# Reading the interface of a nanobody and a tetratricopeptide repeat protein

The surface this nanobody covers on its target, a tetratricopeptide repeat protein from Permianibacter aggregans, has three parts: a helix bearing acidic E28 and E32, a loop from A36 to D39, and a largely hydrophobic patch including L31, F35, A70, V142 and F143. All structures and outcomes here are computed, not measured.

Target: MMNRTIVFCALVFSTVSMANELDMEQFEGELESAFACDDARDNLIYQDAILLEREGDLASASELFCNLAAAGDDRAQFKYADFLQKNAKNRSAVVIASALANLSNQVYKSARKSQLIEALEQTLSDHEKDLRNSLFSKMVGVFSTGNRLDGNQYLSKKDLDKLRDKKRLFTGSRIKREDAKSLPLRGHGN

Starting nanobody: QVQLQESGGGLVQAGGSLTLSCAVSGLTFFKYAMGWFRQAPGKEREFVAAIRVMVGRTYYTDSVKGRFTISRDNAKNTVFLQMNSLKPEDTAVYYCAAVKAYESTDYSDPSSYNYWGQGTQVTVSS

In silico complex, binder last:
């Protein structure tokens, strides 16, 4: 029983292993979800995200890293890549993290970035590397690069408290801009 | 302030070609799906084509497959509808529309879209 079951399970597992490769349509949806961060935020600075991270408000920090990464901040691209891989619930997050880390390291190289890139590379399948390479090419054309949005000052306690208050606006049901939800724009709207 | 501005409409003979553009501002373009819809006089608004900007996946209604091509230029925040082999039944007002790609699973449904342009007239004469 066990020997026949092991052989049969190995054949089934091999088939299931081939079926476990990341589906392109699923990957595309998860990629879009990973960058679903609210685009209503102005005045993004990297130090705000770092201070939120130090305070343990990882949800707010990751939201800012997502926006700053999309805006072309190489430090935020690395931080968001690290966040995605540490919190990965699926293979898409690992693939996205690899692409972001490579994008970040292309702008400004560092040993820390290279170590993350190599660690992720060792875990990627050939199919996942193809997806990562495709995503990286799109990121170069879609994401601005080398655009560090900086204040060199730590946030004051007052300013940090303001960000915590805005957390309700970011984290509650994905703060939907009133413009996006309140406009009755069917076909002929402005 | 989100704005969608269509251009490129006009009068064209059957068999001809026309390219529509939709310039987008006030949103982070790559996060969106962009759709083209059309409405002929006395008819319901119908889906033509859509593109998910980040991933590049496209969708077409059957009557335009092989004749129309949707594309985008991320640097210009612009989506295009290249219309070839035009027929009189393609005559309509063409609208572009936008929705965050994450927020929709049916890009052919006009109720999925949060932002709309004002439309551009396309007239195909026989």
């Amino acid at each position: 029983m066990m020997n026949r079951t092991i052989v049969f399970c190995a054949l089934v597992f091999s088939t299931v292993s081939m079926a476990n490769e990341l589906d392109m349509e699923q990957f595309e949806g998860e990629l879009e979800s990973a960058f679903a961060c609210d685009d209503a935020r102005d005045n993004l600075i990297y130090q705000d995200a770092i201070l939120l991270e130090r305070e343990g408000d990882l949800a707010s920090a990751s939201e800012l890293f997502c926006n700053l990464a999309a805006a072309g901040d190489d430090r935020a691209q690395f931080k968001y890549a690290d966040f995605l891989q540490k919190n990965a619930k699926n293979r898409s997050a690992v693939v996205i993290a690899s692409a972001l880390a490579n994008l970040s390291n292309q702008v400004y190289k560092s040993a820390r970035k290279s170590q993350l890139i190599e660690a992720l590379e060792q875990t990627l399948s050939d199919h996942e590397k193809d997806l990562r390479n495709s995503l990286f090419s799109k990121m170069v054309g879609v994401f601005s690069t080398g655009n560090r949005l900086d204040g060199n000052q730590y946030l004051s306690k007052k300013d940090l408290d303001k960000l915590r208050d805005k957390k309700r606006l970011f984290t509650g049901s994905r703060i939907k801009r009133e413009d996006a939800k309140s406009l009755p724009l069917r076909g002929h709207g402005n | 302030q989100v704005q969608l501005q269509e251009s490129g409409g006009g009068l064209v003979q059957a068999g001809g070609s026309l390219t529509l553009s939709c310039a987008v501002s006030g949103l982070t373009f790559f996060k969106y799906a962009m759709g083209w819809f059309r409405q002929a006089p006395g008819k319901e608004r119908e889906f033509v084509a859509a593109i998910r900007v980040m991933v590049g996946r496209t969708y077409y209604t059957d009557s335009v497959k092989g004749r129309f091509t949707i594309s985008r230029d991320n640097a210009k925040n612009t989506v295009f509808l290249q219309m070839n082999s035009l027929k009189p039944e393609d005559t309509a007002v063409y609208y572009c529309a936008a929705v965050k790609a994450y927020e929709s699973t049916d890009y052919s449904d006009p109720s999925s879209y949060n932002y709309w342009g004002q439309g551009t007239q396309v007239t195909v004469s026989s």

Numbering is sequential along each chain, with no antibody scheme. Below, residues belong to the nanobody unless marked as the target's. Each mutant is made from and compared with the working design, the best so far.

## The three CDRs

Is the K31V, R52S, V55N mutant better, worse or tied? Far worse, by prediction. Beforehand, K31 in CDR1 hydrogen-bonds to the backbone of target C37, while in CDR2 R52 forms a salt bridge with target E32 and V55 lies against target E28 and E32. The mutant has no reliable pose. Removing two positive charges from an acidic site is a plausible cause.

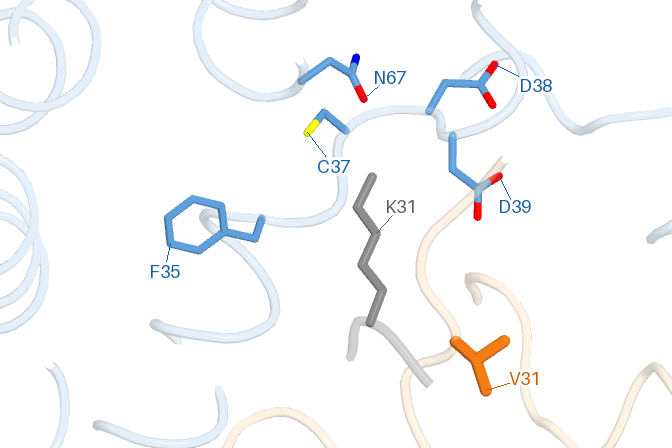
K31V overlaid on the earlier pose near target C37 and D39, with the old side chain gray, the new one orange and target residues blue. The close-ups each come from a single predicted structure, whose polar contacts are dashed; the discussion ignores those that don't recur across predictions.

Should T28R with M54W be avoided? Yes, predicted binding drops sharply. T28 in CDR1 bonds through its backbone to target D39, and M54 in CDR2 rests on target L31, E32 and F35. Both replacements are bulkier, but with no trustworthy pose, neither can be singled out.

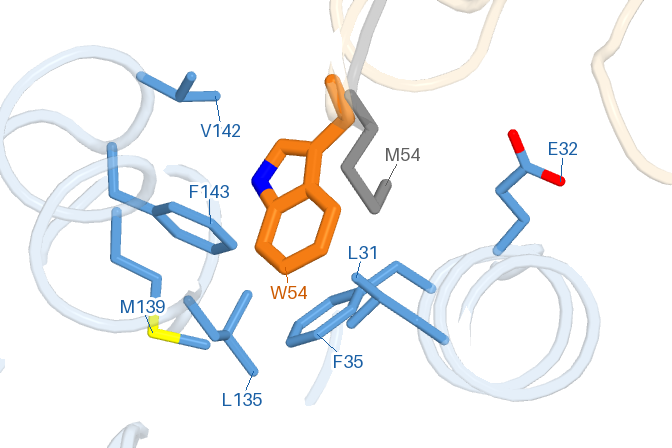
M54W overlaid on the earlier pose near target L31, E32 and F35.

Should I expect A101E and S111G, both in CDR3, to boost binding? No, expect a steep decline. A101 sits against target E32, whereas S111 has no lasting contact. The mutant's placement is uncertain, but one glutamate would probably repel the other.

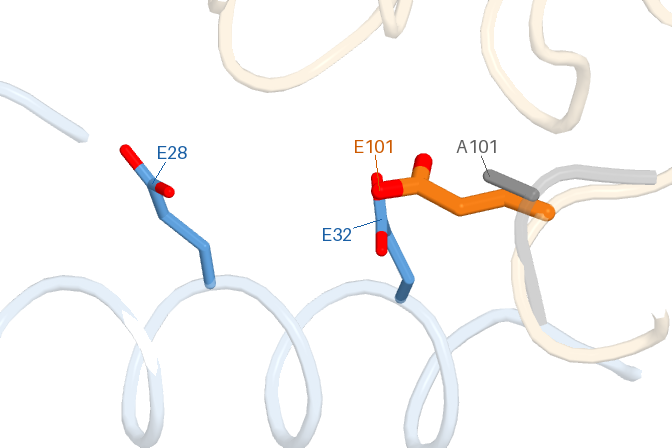
A101E overlaid on the earlier pose near target E28 and E32.

What is the effect of T28R with K100L? Positive in the prediction, so both swaps enter the working design. Where threonine offers a backbone bond, R28 lies along target D39 and forms a salt bridge, a natural pairing of charges. K100 in CDR3 only grazes the target loop, and L100 makes no stable contact. The pose shifts, costing Y32 its hydrogen bond to target D39, and either swap may contribute to the gain.

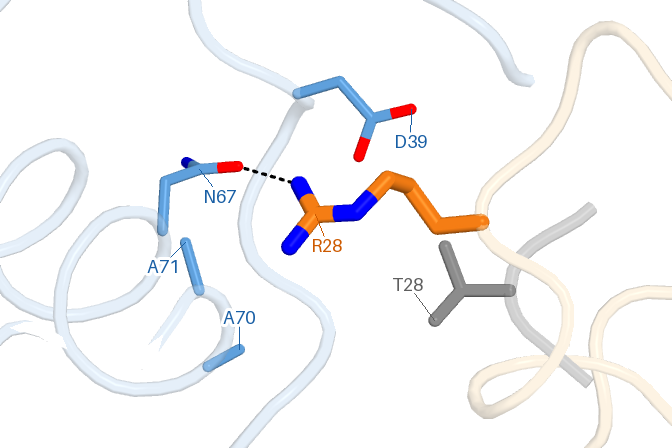
T28R with target D39, N67, A70 and A71.

Do M54F, Y102G and E103R weaken binding? No, they are predicted to strengthen it, and all three are kept. M54 touches target L31 and E32; the aromatic F54 reaches target L31, L135, K138 and V142, a mostly greasy surface. In CDR3, G102 gives up tyrosine's packing against target A36 and R174. R103 replaces a barely engaged glutamate, bonding to the backbone of target A36 and pairing with target D38. As the pose moves, R28 also settles against target A70 and A71. The credit belongs to the set.

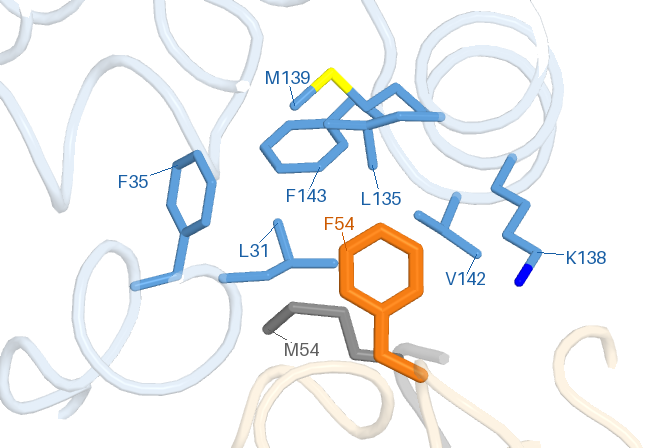
M54F among target L31, L135, K138 and V142.

## The hydrophobic patch and its surroundings

Does F30H, G102D, Y115N come out better, worse or level? Much worse, as modelled. F30 in CDR1 covers target A70, V142 and F143, and the more polar histidine keeps only the last two. D102 brings a negative charge near target E32, which glycine merely brushes, while position 115 in CDR3 stays out of contact. The pose shifts and R28 leaves target A70 and A71. Poorer hydrophobic cover and charge repulsion could both matter.

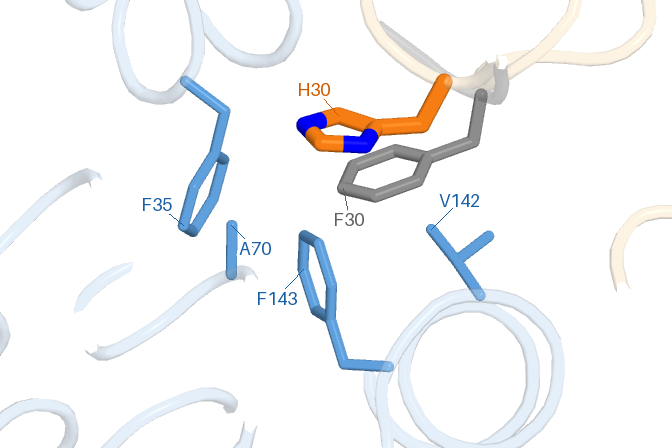
F30H with target F35, A70, V142 and F143.

Should G26N with R57Q be avoided? Yes, computed binding falls. R57 in CDR2 forms a salt bridge with target E28, but neutral glutamine holds no contact. Position 26 in CDR1 stays off the target, although neighboring R28 loses contacts with target D39. The missing charge pair is a likely contributor.

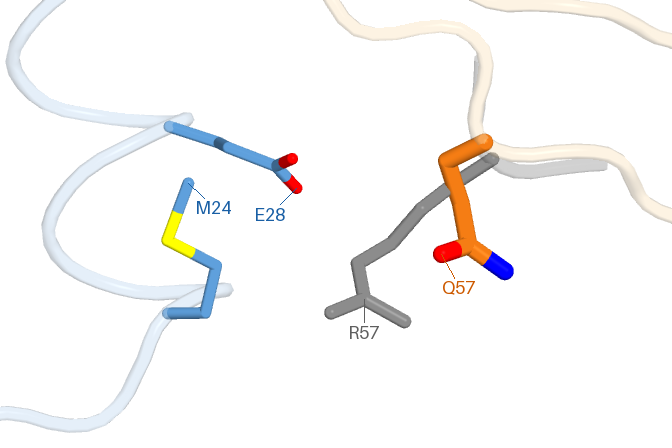
R57Q with target M24 and E28.

Should I expect a boost from the CDR3 swaps L100F and Y107P? No, a large decline is predicted. L100 by now rests on target A36, as does F100, and proline removes Y107's faint touch on target E32. The clearer losses are in CDR1, where R28 and Y32 lose hydrogen bonds to target D39. A larger ring or a stiffer backbone may disturb the loops indirectly.

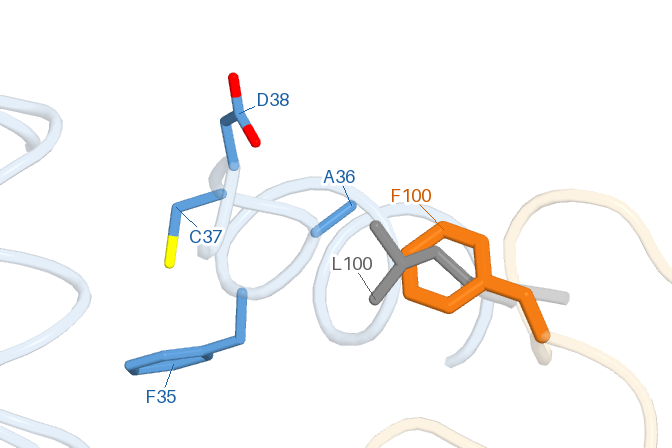
L100F beside target F35 through D38.

## The acidic helix and loop

What do R52H and R103I do to binding? The predicted effect is strongly negative, and no dependable pose emerges. R52 pairs with target E32, and R103 with target D38 and the backbone of target A36. Histidine is shorter and mostly uncharged, and isoleucine's side chain cannot hydrogen-bond, so both anchors are probably lost.

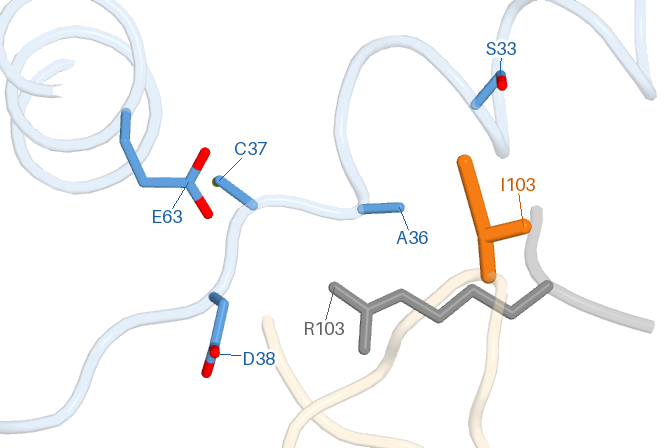
R103I near target A36, C37 and D38.

Do R52L, V55A and Y115R weaken binding? Yes, greatly, according to the prediction. Leucine cannot supply R52's salt bridge to target E32, and alanine offers less surface than V55 to target E28 and E32. Y115 has no regular contact to lose. Again the pose is unresolved, and the recurring loss of R52 suggests that it matters.

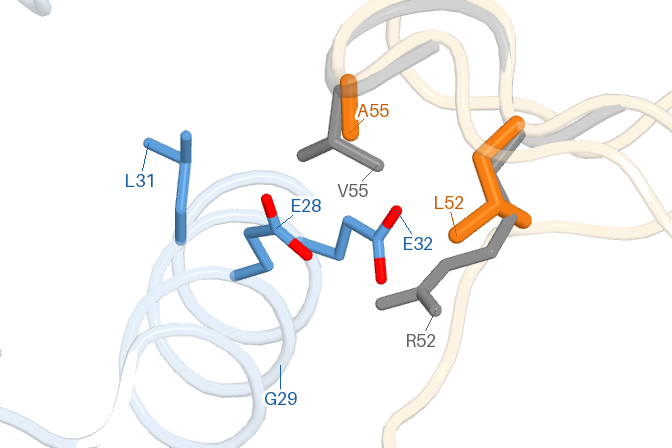
V55A and R52L overlaid on the earlier pose near target E28 and E32.

Is G26T with K31D better, worse or a tie? Far worse in the model, with no credible pose. G26 is out of contact, but K31 now lies against target F35, bonds to the backbone of target C37 and pairs with target D39. Aspartate reverses that charge and would likely be repelled.

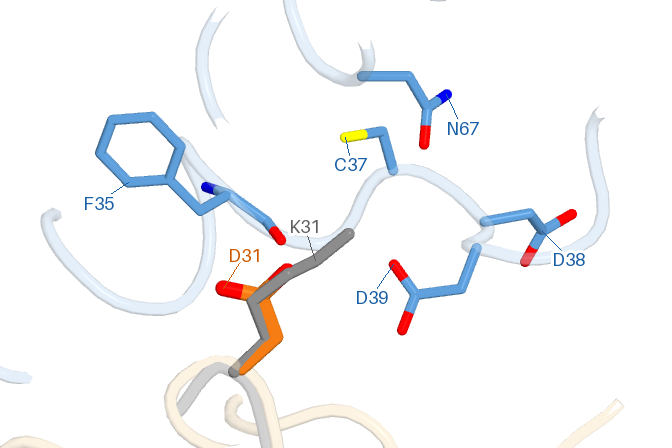
K31D overlaid on the earlier pose near target C37, D38 and D39.

## CDR3 and the neighboring loops

Should Y107S with P110E be avoided? No, it boosts predicted binding, and both swaps join the working design. Y107 scarcely meets target E32, and neither S107 nor either residue at 110 holds a contact. R52 gains packing against target E32, but the contacts do little to explain the improvement.

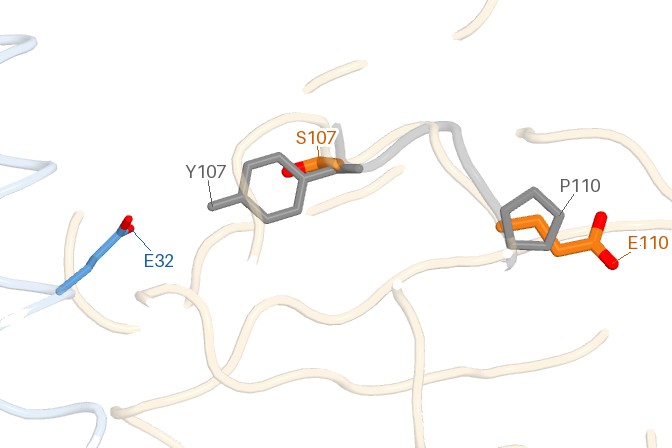
Y107S and P110E with target E32.

Should I expect R28K, Y32W and R103Y to help? No, expect a large drop. R28 spans target D39, A70 and A71, whereas lysine only skims target A71. Y32 in CDR1 hydrogen-bonds to target D39; tryptophan lacks its hydroxyl and loses contact. Y103 gives up arginine's bond to the backbone of target A36. The pose shifts, plausibly because several holds on the target loop vanish together.

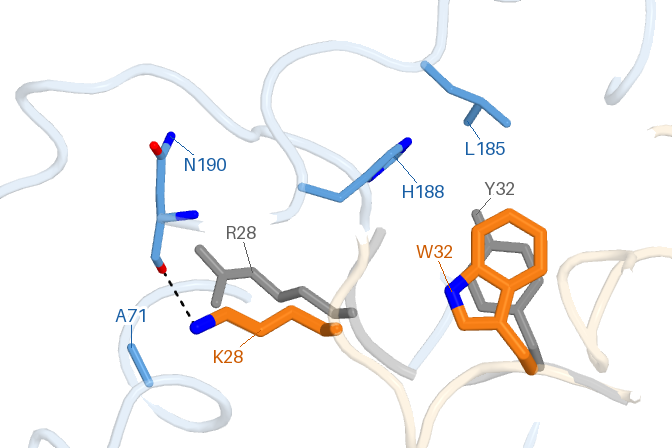
R28K and Y32W, with the old binder overlaid on the new pose, near target A71, L185, H188 and N190.

What is the effect of F29L with R57K? Neutral, as computed, so the working design stays. Neither residue at 29 in CDR1 engages the target, and K57 preserves arginine's salt bridge with target E28. Either positive side chain appears able to serve here.

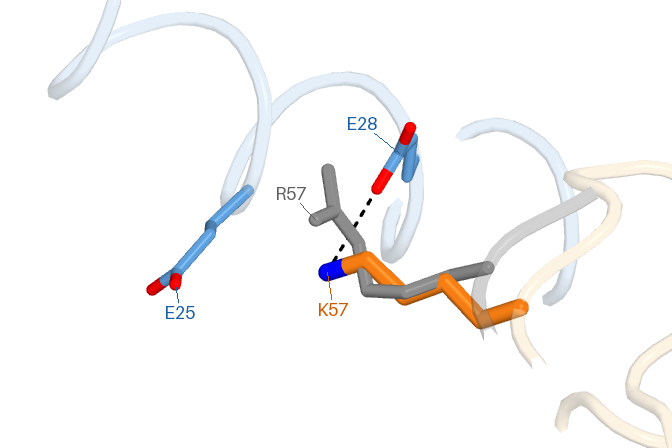
R57K with target E25 and E28.

Does R57K with L100F weaken binding? Yes, the predicted loss is large. This time K57 pairs with target E25 instead of E28. F100 presses on target A36, which leucine only grazes in the working design, and R28 loses its backbone bond to target D39 and its packing on target A70 and A71. Since R57K is tolerated alongside F29L and both L100F mutants fare badly, suspicion falls on phenylalanine.

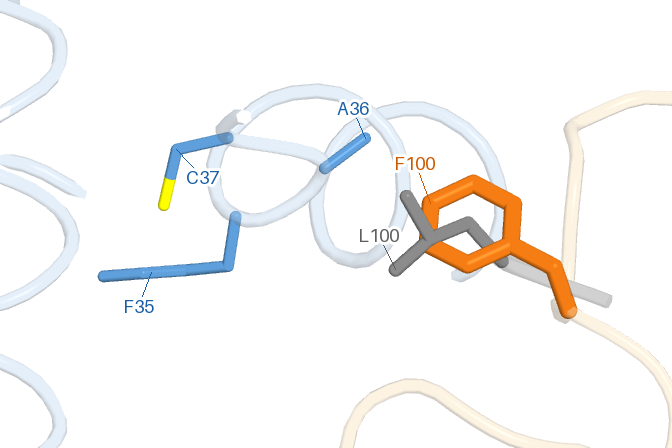
L100F beside target F35, A36 and C37.

Is K31Q with F54W better, worse or tied? A predicted tie, and neither swap is kept. Q31 trades lysine's links to target C37 and D39 for a hydrogen bond to the backbone of target F35. W54 retains target L31 and V142, leaves target K138, and adds target F35, M139 and F143. Broader packing may offset the lost salt bridge. Tryptophan can evidently fit here, so size alone does not explain the earlier M54W mutant.

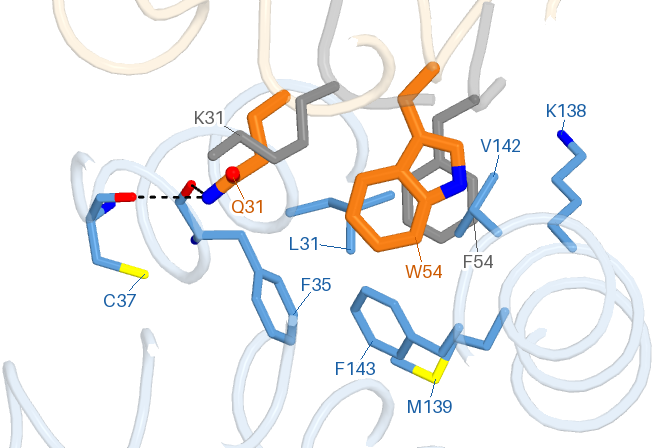
F54W and K31Q with target L31, F35, C37, M139, V142 and F143.

## The whole interface

The best design carries T28R, M54F, K100L, Y102G, E103R, Y107S and P110E. Its interface is confidently modelled, and its predicted binding is far better than at the start.

Final nanobody: QVQLQESGGGLVQAGGSLTLSCAVSGLRFFKYAMGWFRQAPGKEREFVAAIRVFVGRTYYTDSVKGRFTISRDNAKNTVFLQMNSLKPEDTAVYYCAAVLAGRSTDSSDESSYNYWGQGTQVTVSS

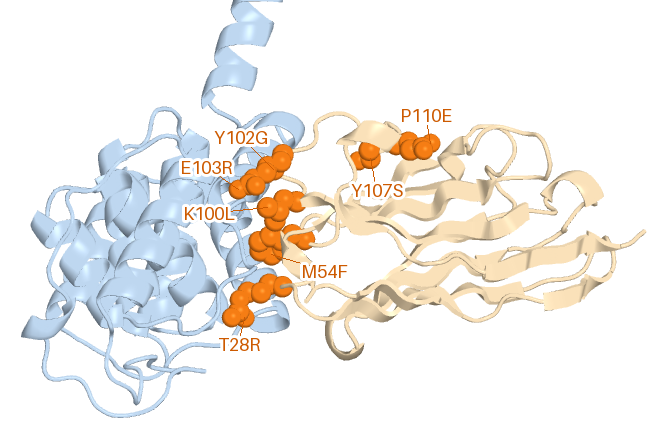
The final complex, with the target pale blue, the binder pale orange and side chains that differ from the start as orange spheres.

What does this target want from a binder? The predictions favor positive and hydrogen-bonding side chains around an aromatic center. R52 meets target E32, and arginine or lysine at 57 meets target E28. R28, K31 and Y32 gather on target D39, with glutamine tolerated at 31 alongside W54, while R103 bonds to the backbone of target A36. F30 and an aromatic at 54 cover the hydrophobic patch, and the compact V55 and A101 fit against the acidic helix.

The predictions disfavor acids at 31, 101 or 102, replacing R52, histidine at 30 and phenylalanine at 100. Because every mutant combines swaps, these position-by-position preferences remain inferences.